Designing a nanobody against a thioesterase superfamily protein

Our target was a thioesterase superfamily protein from Desulfovibrionaceae. The site was a stretch of beta strands and adjoining loops, where charged and hydrophobic side chains lay close together. Everything I describe, structures and binding effects alike, was predicted by computer rather than measured.

The target sequence was: MPEKYLEAVVHADQAVNPLLTTLGIEVLSAGEGQAVLRLPYDRKLLQGAGVVGGGVLATLADEAMAHAVLSTLNNGRVTATVDMSVRYLSPAGAGEDLRAEAVVIRRGSRVIFTRAEIVDSQGLAVASADASFLVSAKKDKA

The starting binder, a nanobody of 113 residues, was: QVQLQESGGGLVQPGGSLRLSCAASGTDLRLHPMGWYRQAPGKERELVASIGIASSTYYAESVEGRFTISRDNVKNTLYLQMNSLKPEDTAMYYCRDLYTNSWGQGTQVTVSS

Predicted starting complex, target first:
Amino acid sequence: MPEKYLEAVVHADQAVNPLLTTLGIEVLSAGEGQAVLRLPYDRKLLQGAGVVGGGVLATLADEAMAHAVLSTLNNGRVTATVDMSVRYLSPAGAGEDLRAEAVVIRRGSRVIFTRAEIVDSQGLAVASADASFLVSAKKDKA
Amino acid sequence: QVQLQESGGGLVQPGGSLRLSCAASGTDLRLHPMGWYRQAPGKERELVASIGIASSTYYAESVEGRFTISRDNVKNTLYLQMNSLKPEDTAMYYCRDLYTNSWGQGTQVTVSS
């Protein structure tokens, strides 16, 4: 499943992840414990002060780290976020495309630790995140 | 404590090449976005290139195609390969850890015939 999913999700018209489609998040790459996602500017994602909402940034970070984790898993494995910590470093205003870069920093048999950085188009920091993920086997149907 | 030490600057003729290095300690270059900045006399410091934790790169328009940012995770060192140098590239070049906002002391690059 992760391999087929990862092949599909990198297409701009993908239908395998509706959350990404809803927010306009694009998966640019996922492999070898890394992932790069892009959030094109969309005025609908601005909160009342004219900056990208913190929940949107958290979602972008979580998805980036999840894709980094998925890129390390064999078919028949699934993952879920256990916890995530986000630091909001600079606001992202109108007209700013964002990129989330995630890496796996440590792998246990059942828990994977990750880091993500959300940056603007020049690579300047917008947010930073760390998370842990539980890995489990996908059960076959009886 | 983060410490960044640039080296590799010098005097070079137009069209020449230089490779700048930034040795880092107290930080892990794999985990922080990093950048090269430059400052010409009387000008503001400007971003030249950056590299993210998943190795995505940015280049200022003025250097794109001529400069290449890279890092060596074993040596914990950031590099800037500068080719086809022009007099306009003359500046003090600084390494920056974009997460901690730590700066190096700089290395001078002078491009002159």

Numbering runs sequentially along each chain, without an antibody scheme. At the start, the binder's CDR1 met target Arg115 and Glu117, its CDR2 gathered around target Glu101 and reached Gln122, and its CDR3 touched target Arg87, Leu89 and Ser128. Each variant was made from the best design so far, which I call the reference, and compared with it.

Looking at L31V in CDR1 together with Y58F in CDR2, the predicted verdict was unfavorable. Val31 kept the backbone hydrogen bond to target Arg115, but its packing shifted from that residue to Val103 and Ile105. Phe58, lacking the hydroxyl, held target Gln122 and lost Ser121. Binder Leu47 and Ser50 also let go of Gln122. These losses may have outweighed the new contacts, though neither mutation could be blamed alone.

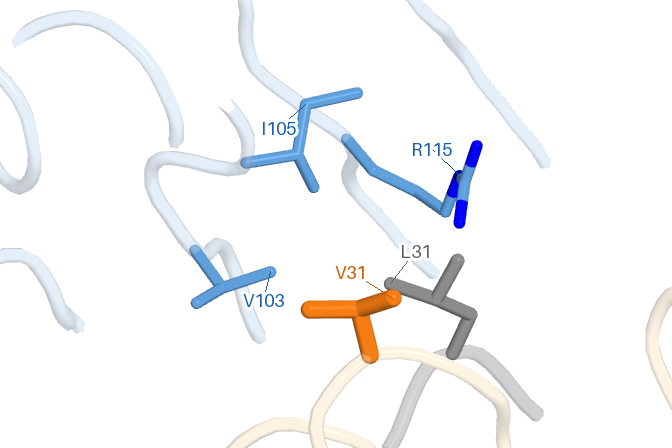
L31V is shown with target Val103, Ile105 and Arg115, with the old side chain gray, the new one orange and the target's residues blue. Each close-up shows one of several predicted models, with close polar atoms joined by dashes; the text counts only contacts that most of the models share.

When S55Y was introduced into CDR2, the computed verdict was essentially no change, and the reference stayed. Serine and tyrosine both reached target Glu101 through the backbone, which probably explains why the side chain mattered little. Nearby, binder Ser56 gained a hydrogen bond to Glu101, while Ala54 lost touch with target Gln34.

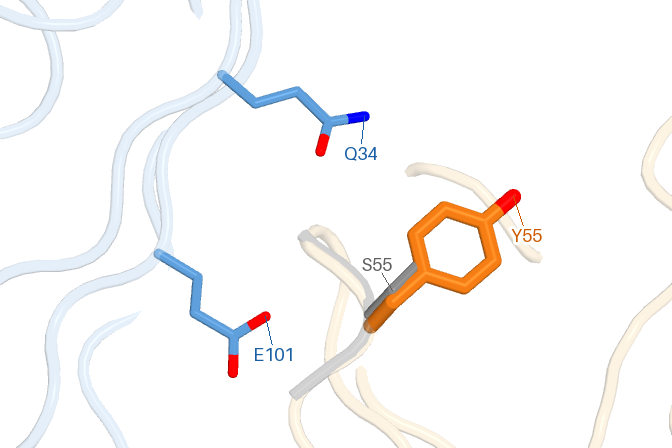
S55Y is shown with target Gln34 and Glu101.

Let's talk about P33I in CDR1. It hurt predicted binding badly. Pro33 had rested against target Glu117, and with isoleucine the binder could not be placed reliably. That left no new contacts to inspect, but proline's compact ring and restricted backbone may have suited this spot.

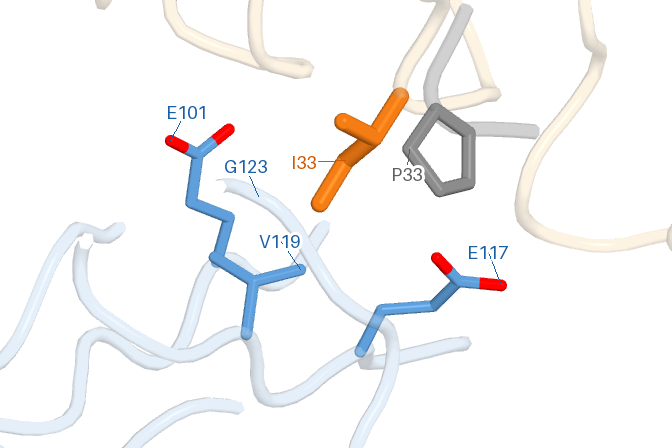
P33I is shown among target Glu101, Glu117, Val119 and Gly123.

Introducing S56V into CDR2 increased the predicted affinity, and this variant became the reference. Serine had touched target Arg99 and made a backbone hydrogen bond to Glu101. Valine gave up that bond but packed against target Val36, Arg99 and Glu101, while binder Leu98 gained contact with target Leu124. Even charged side chains have nonpolar stems, and covering them plausibly helped in this setting.

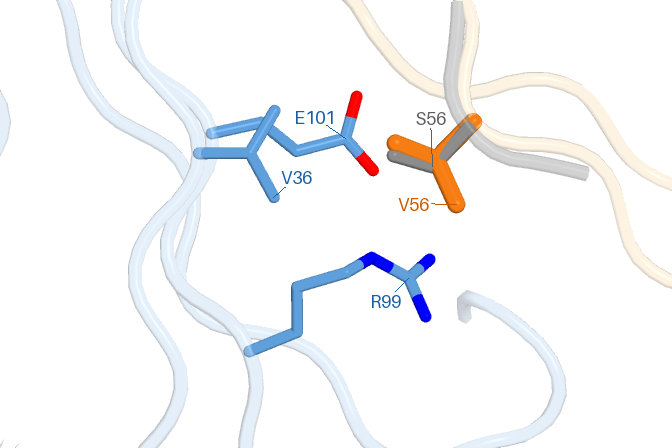
S56V is shown with target Val36, Arg99 and Glu101.

Looking at A54I, also in CDR2, the modelled verdict was strongly unfavorable. Alanine had fitted against target Gln34 and Glu101, with its backbone bonded to the latter. The isoleucine variant had no dependable binding arrangement. My inference is that a bulky, branched side chain could not fit where the loop came so close to the target.

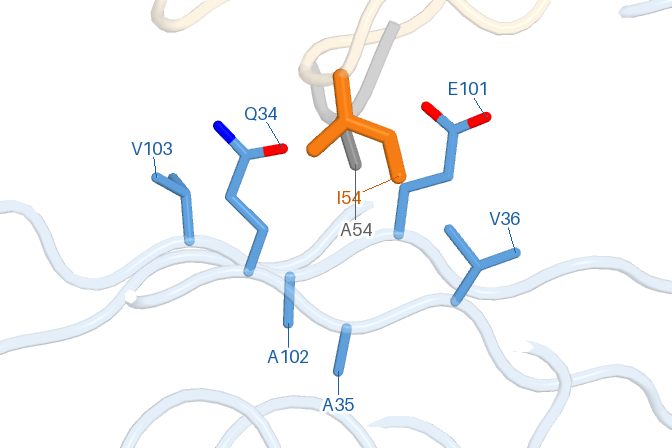
A54I is shown with target Gln34, Val36, Glu101 and Val103.

With S55N introduced into CDR2, the prediction was about the same binding, so serine stayed. Asparagine preserved the backbone hydrogen bond to target Glu101, and no other contact changed. Three quite different side chains had now behaved alike here, suggesting that this position contributed mainly through its backbone.

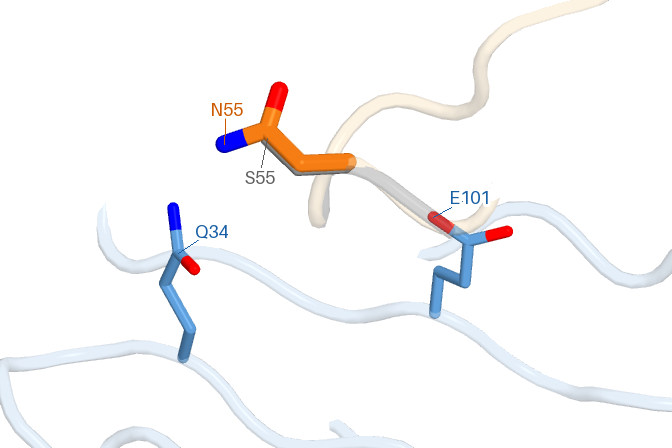
S55N is shown beside target Gln34 and Glu101.

Let's talk about P33N in CDR1 combined with A54Y in CDR2. The pair greatly weakened predicted binding. Proline's contact with target Glu117 and alanine's with Gln34 and Glu101 gave way to a complex too uncertain to interpret. Both binder positions had already resisted a substitution, so either mutation, or both, could have been responsible.

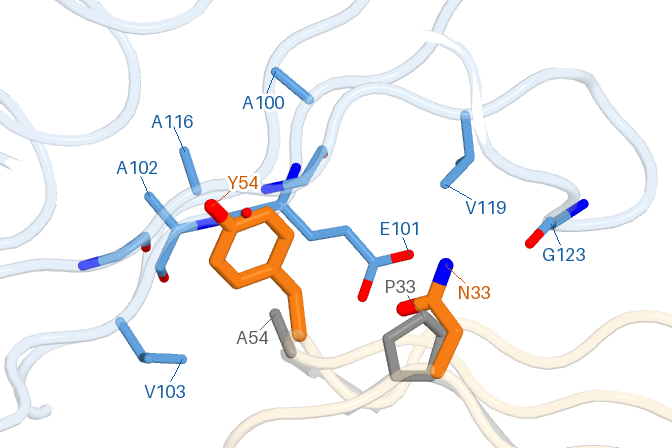
P33N and A54Y are laid onto the earlier design's pose, near target Glu101, Val103, Glu117 and Val119.

Introducing Y58M into CDR2 decreased the expected affinity. In the reference, tyrosine lay against target Gln122. The flexible methionine touched both Ser121 and Gln122, but binder Ser50 lost its hydrogen bond to the Gln122 backbone. That loss may have mattered when so little came in exchange.

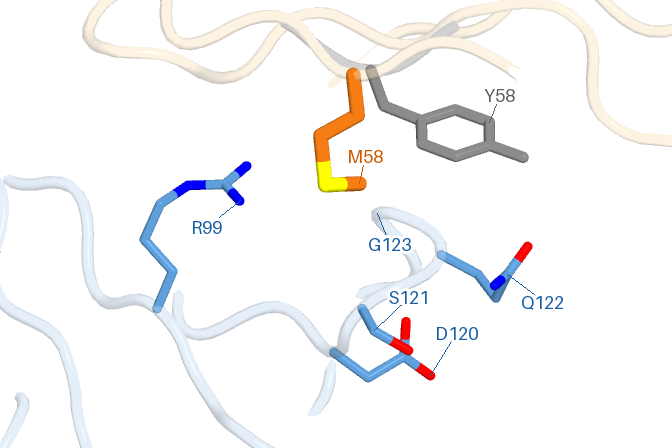
Y58M is shown with target Arg99, Asp120, Ser121 and Gln122.

Looking at Y58R in CDR2 together with L98G in CDR3, the predicted verdict was favorable, and both entered the reference. Leu98 had leaned on target Leu124, whereas Gly98 made a backbone-to-backbone hydrogen bond with target Ala125. Binder Arg96 now covered Leu124, Pro33 reached target Val119, and framework Tyr37 bonded to the backbone of target Gln122.

There were apparent costs. Arg58 gave up tyrosine's contact with Gln122 and sat near target Arg99, another positive charge. Binder Ser50 and Ser55 lost their hydrogen bonds, and Val56 slipped off Arg99. Glycine may have let CDR3 settle close enough to outweigh all this, but neither mutation was tested alone, so the credit belongs to the pair.

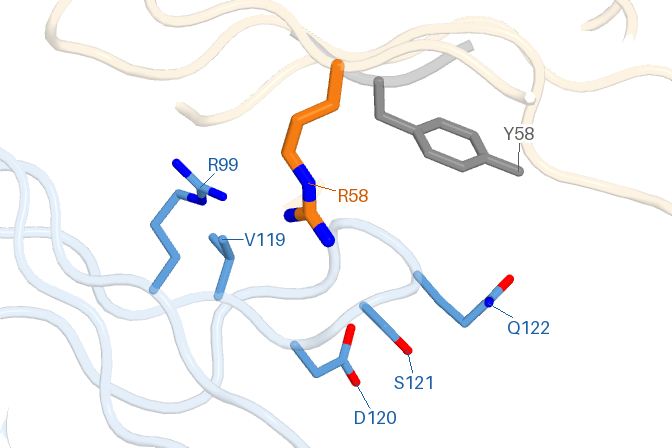
Y58R is shown with target Arg99, Val119, Asp120 and Gln122.

When H32W in CDR1 and Y99W in CDR3 were introduced together, the computed verdict was severe impairment. His32 had only grazed target Arg115, while binder Tyr99 lay against target Leu89, Glu117 and Ser128. With both tryptophans, no convincing complex emerged. Two large rings may have crowded the interface, though this variant could not separate their effects.

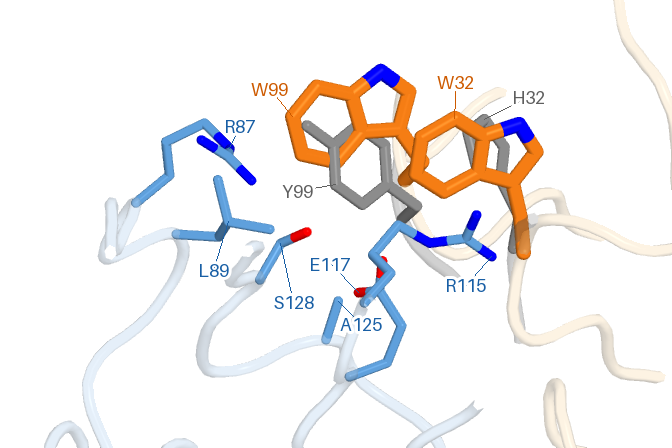
H32W and Y99W are shown with target Leu89, Arg115, Glu117 and Ser128.

Let's talk about P33D in CDR1. It was predicted to hurt binding greatly. Aspartate kept proline's contact with target Val119, made a backbone hydrogen bond to Glu117 and formed a salt bridge with target Arg99. However, it also brought a negative charge close to target Glu101. Binder Leu31 lost its bond to Arg115, and binder Leu47 and Arg96 lost their packing. The salt bridge apparently could not pay for the repulsion and the loss of proline's fit.

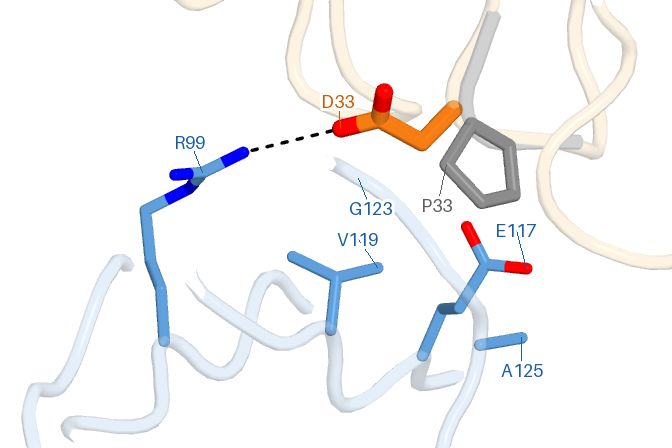
P33D is shown with target Arg99, Glu117 and Val119.

Introducing L31D into CDR1 left the modelled affinity about unchanged, and leucine was retained. Both residues packed against target Arg115, but aspartate made a salt bridge to it in place of the backbone hydrogen bond. This looked like an even trade, perhaps because charged groups must shed water to pair.

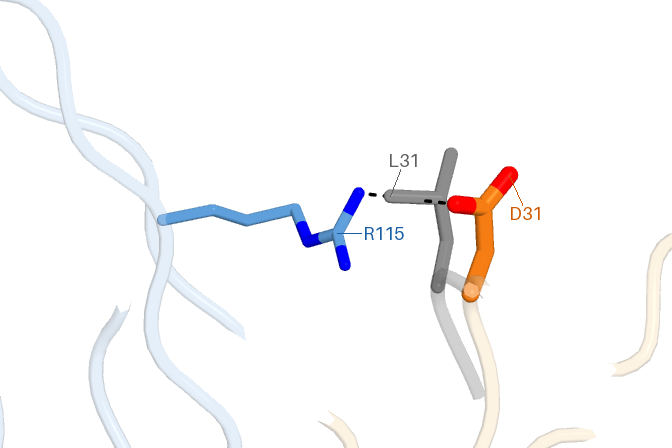
L31D is shown beside target Arg115.

Looking at Y99W alone in CDR3, the predicted verdict was unfavorable. Tryptophan kept tyrosine's packing against target Leu89 and Ser128, added Ala125, and formed hydrogen bonds with Glu117 and Ser128. It no longer packed against Glu117, and binder Leu31 lost its bond to Arg115. These mixed changes did not clearly explain the decline. It was milder than with both tryptophans, suggesting that H32W had added harm.

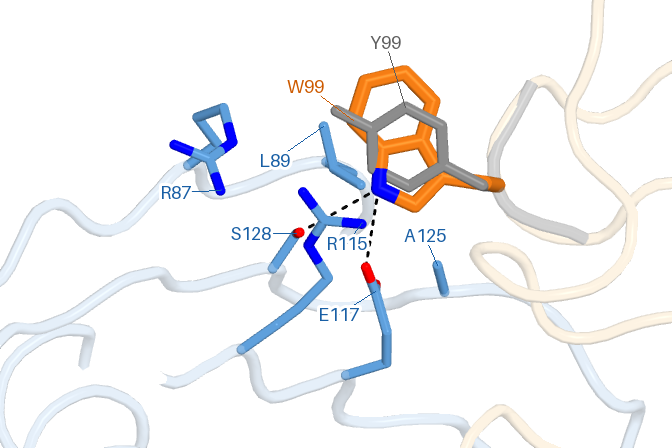
Y99W is shown with target Leu89, Glu117, Ala125 and Ser128.

With L31F in CDR1 and G98S in CDR3 introduced together, the prediction was impaired binding. Phe31 kept leucine's contacts with target Arg115 and added Ile105. Ser98 bonded to the backbone of target Gly123, replacing glycine's bond to Ala125. Binder Val56 regained target Arg99, but binder Arg96 and Asn101 both left target Leu124. I suspect that CDR3 sat less well, although the phenylalanine could also have contributed.

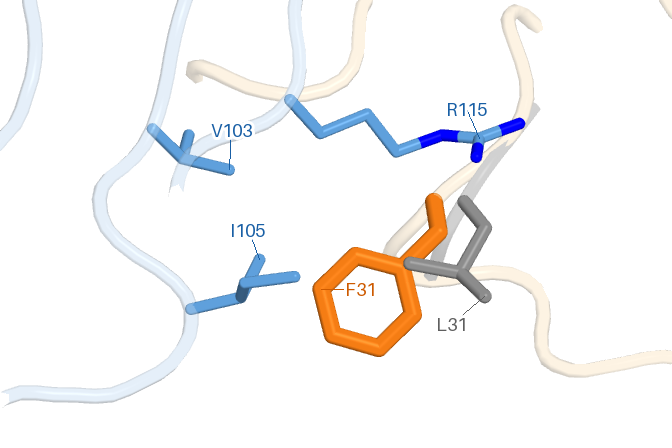
L31F is shown with target Val103, Ile105 and Arg115.

Let's talk about Y99T in CDR3. It helped predicted binding and was carried into the reference. Tyrosine's packing against target Leu89, Glu117 and Ser128 gave way to a hydrogen bond from threonine to Glu117, and binder Val56 again touched target Arg99. Tryptophan had also bonded to Glu117, so that bond alone was not the explanation. More likely, threonine supplied it without bulk that the interface had to accommodate.

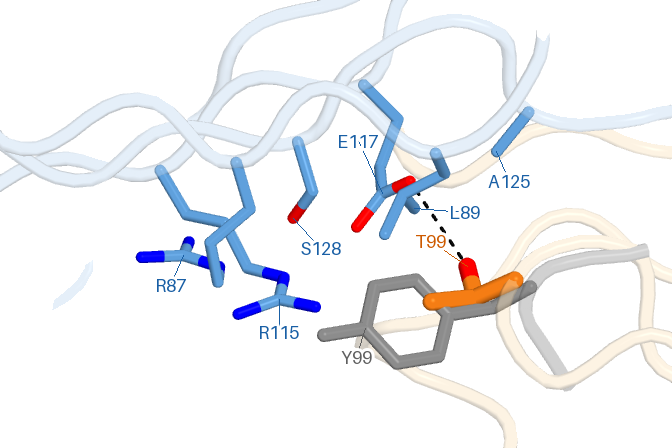
Y99T is shown with target Leu89, Glu117 and Ser128.

Introducing I53R into CDR2 sharply decreased the predicted affinity. Ile53 had nestled among target Glu101, Val103, Arg115, Ala116 and Glu117, with a backbone hydrogen bond to Glu101. With arginine, the binder found no trustworthy position. Despite the two glutamates, this patch seemed to favor a nonpolar shape, and a long positive side chain may have clashed with Arg115.

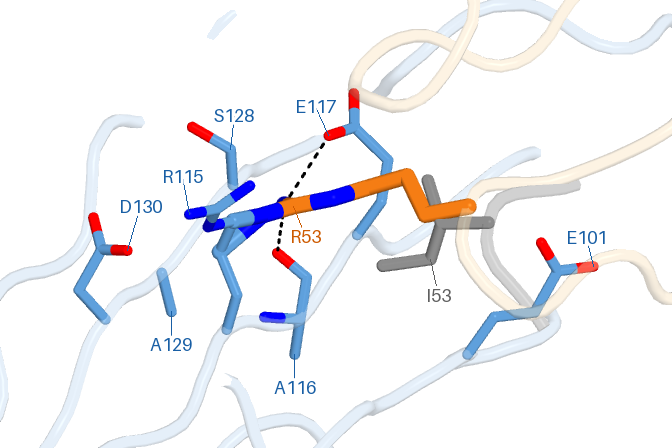
I53R is shown with target Glu101, Arg115, Ala116 and Glu117.

Looking at V56S, which restored the original CDR2 residue, the computed verdict was neutral, and valine stayed. Where valine had packed against target Val36, Arg99 and Glu101, serine touched Val36 and made hydrogen bonds to the other two. Binder Arg58 also gained a bond to the backbone of target Asp120. Valine's earlier advantage therefore seemed to depend on its surroundings, which had since changed.

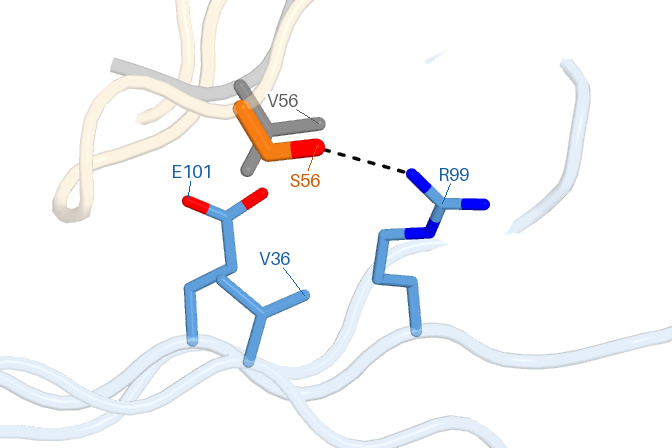
V56S is shown with target Val36, Arg99 and Glu101.

The best design overall carried S56V, Y58R, L98G and Y99T. It was predicted to bind far better than the starting nanobody, and its interface was modelled with confidence.

Its sequence was: QVQLQESGGGLVQPGGSLRLSCAASGTDLRLHPMGWYRQAPGKERELVASIGIASVTRYAESVEGRFTISRDNVKNTLYLQMNSLKPEDTAMYYCRDGTTNSWGQGTQVTVSS

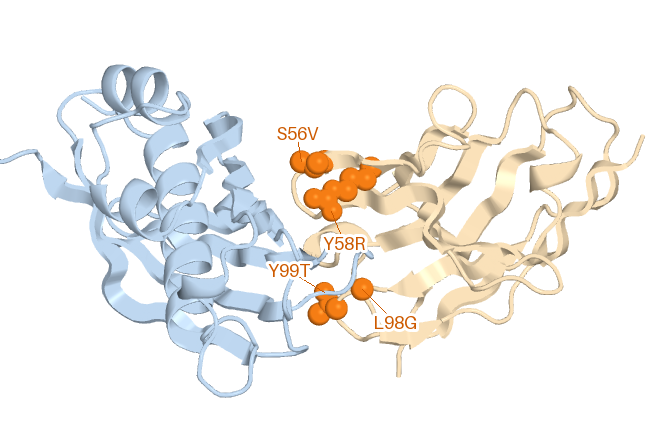
The whole final complex is shown with the target pale blue, the binder pale orange and the side chains that differ from the start as orange spheres.

So what did this target want from a binder? The predictions favored a close-fitting core of hydrophobic Ile53, small Ala54 and compact Pro33, set against the strands bearing target Glu101 and Glu117. In CDR3 they favored a small polar threonine at 99, bonded to Glu117, and glycine at 98, bonded to target Ala125, although glycine's gain was seen only alongside Arg58. Binder Tyr37 and Leu47 held target Gln122, while binder Arg96 and Asn101 covered target Leu124.

There was more freedom at binder position 55, which accepted serine, asparagine or tyrosine, and at 31, where leucine and aspartate did about equally well against target Arg115. Position 56 took valine or, in the final setting, serine. The predictions argued against replacing Pro33, enlarging Ala54, or placing arginine at 53, methionine at 58 or tryptophan at 99. On the whole, they favored side chains that let the loops lie close to the target over larger ones that merely touched more of it.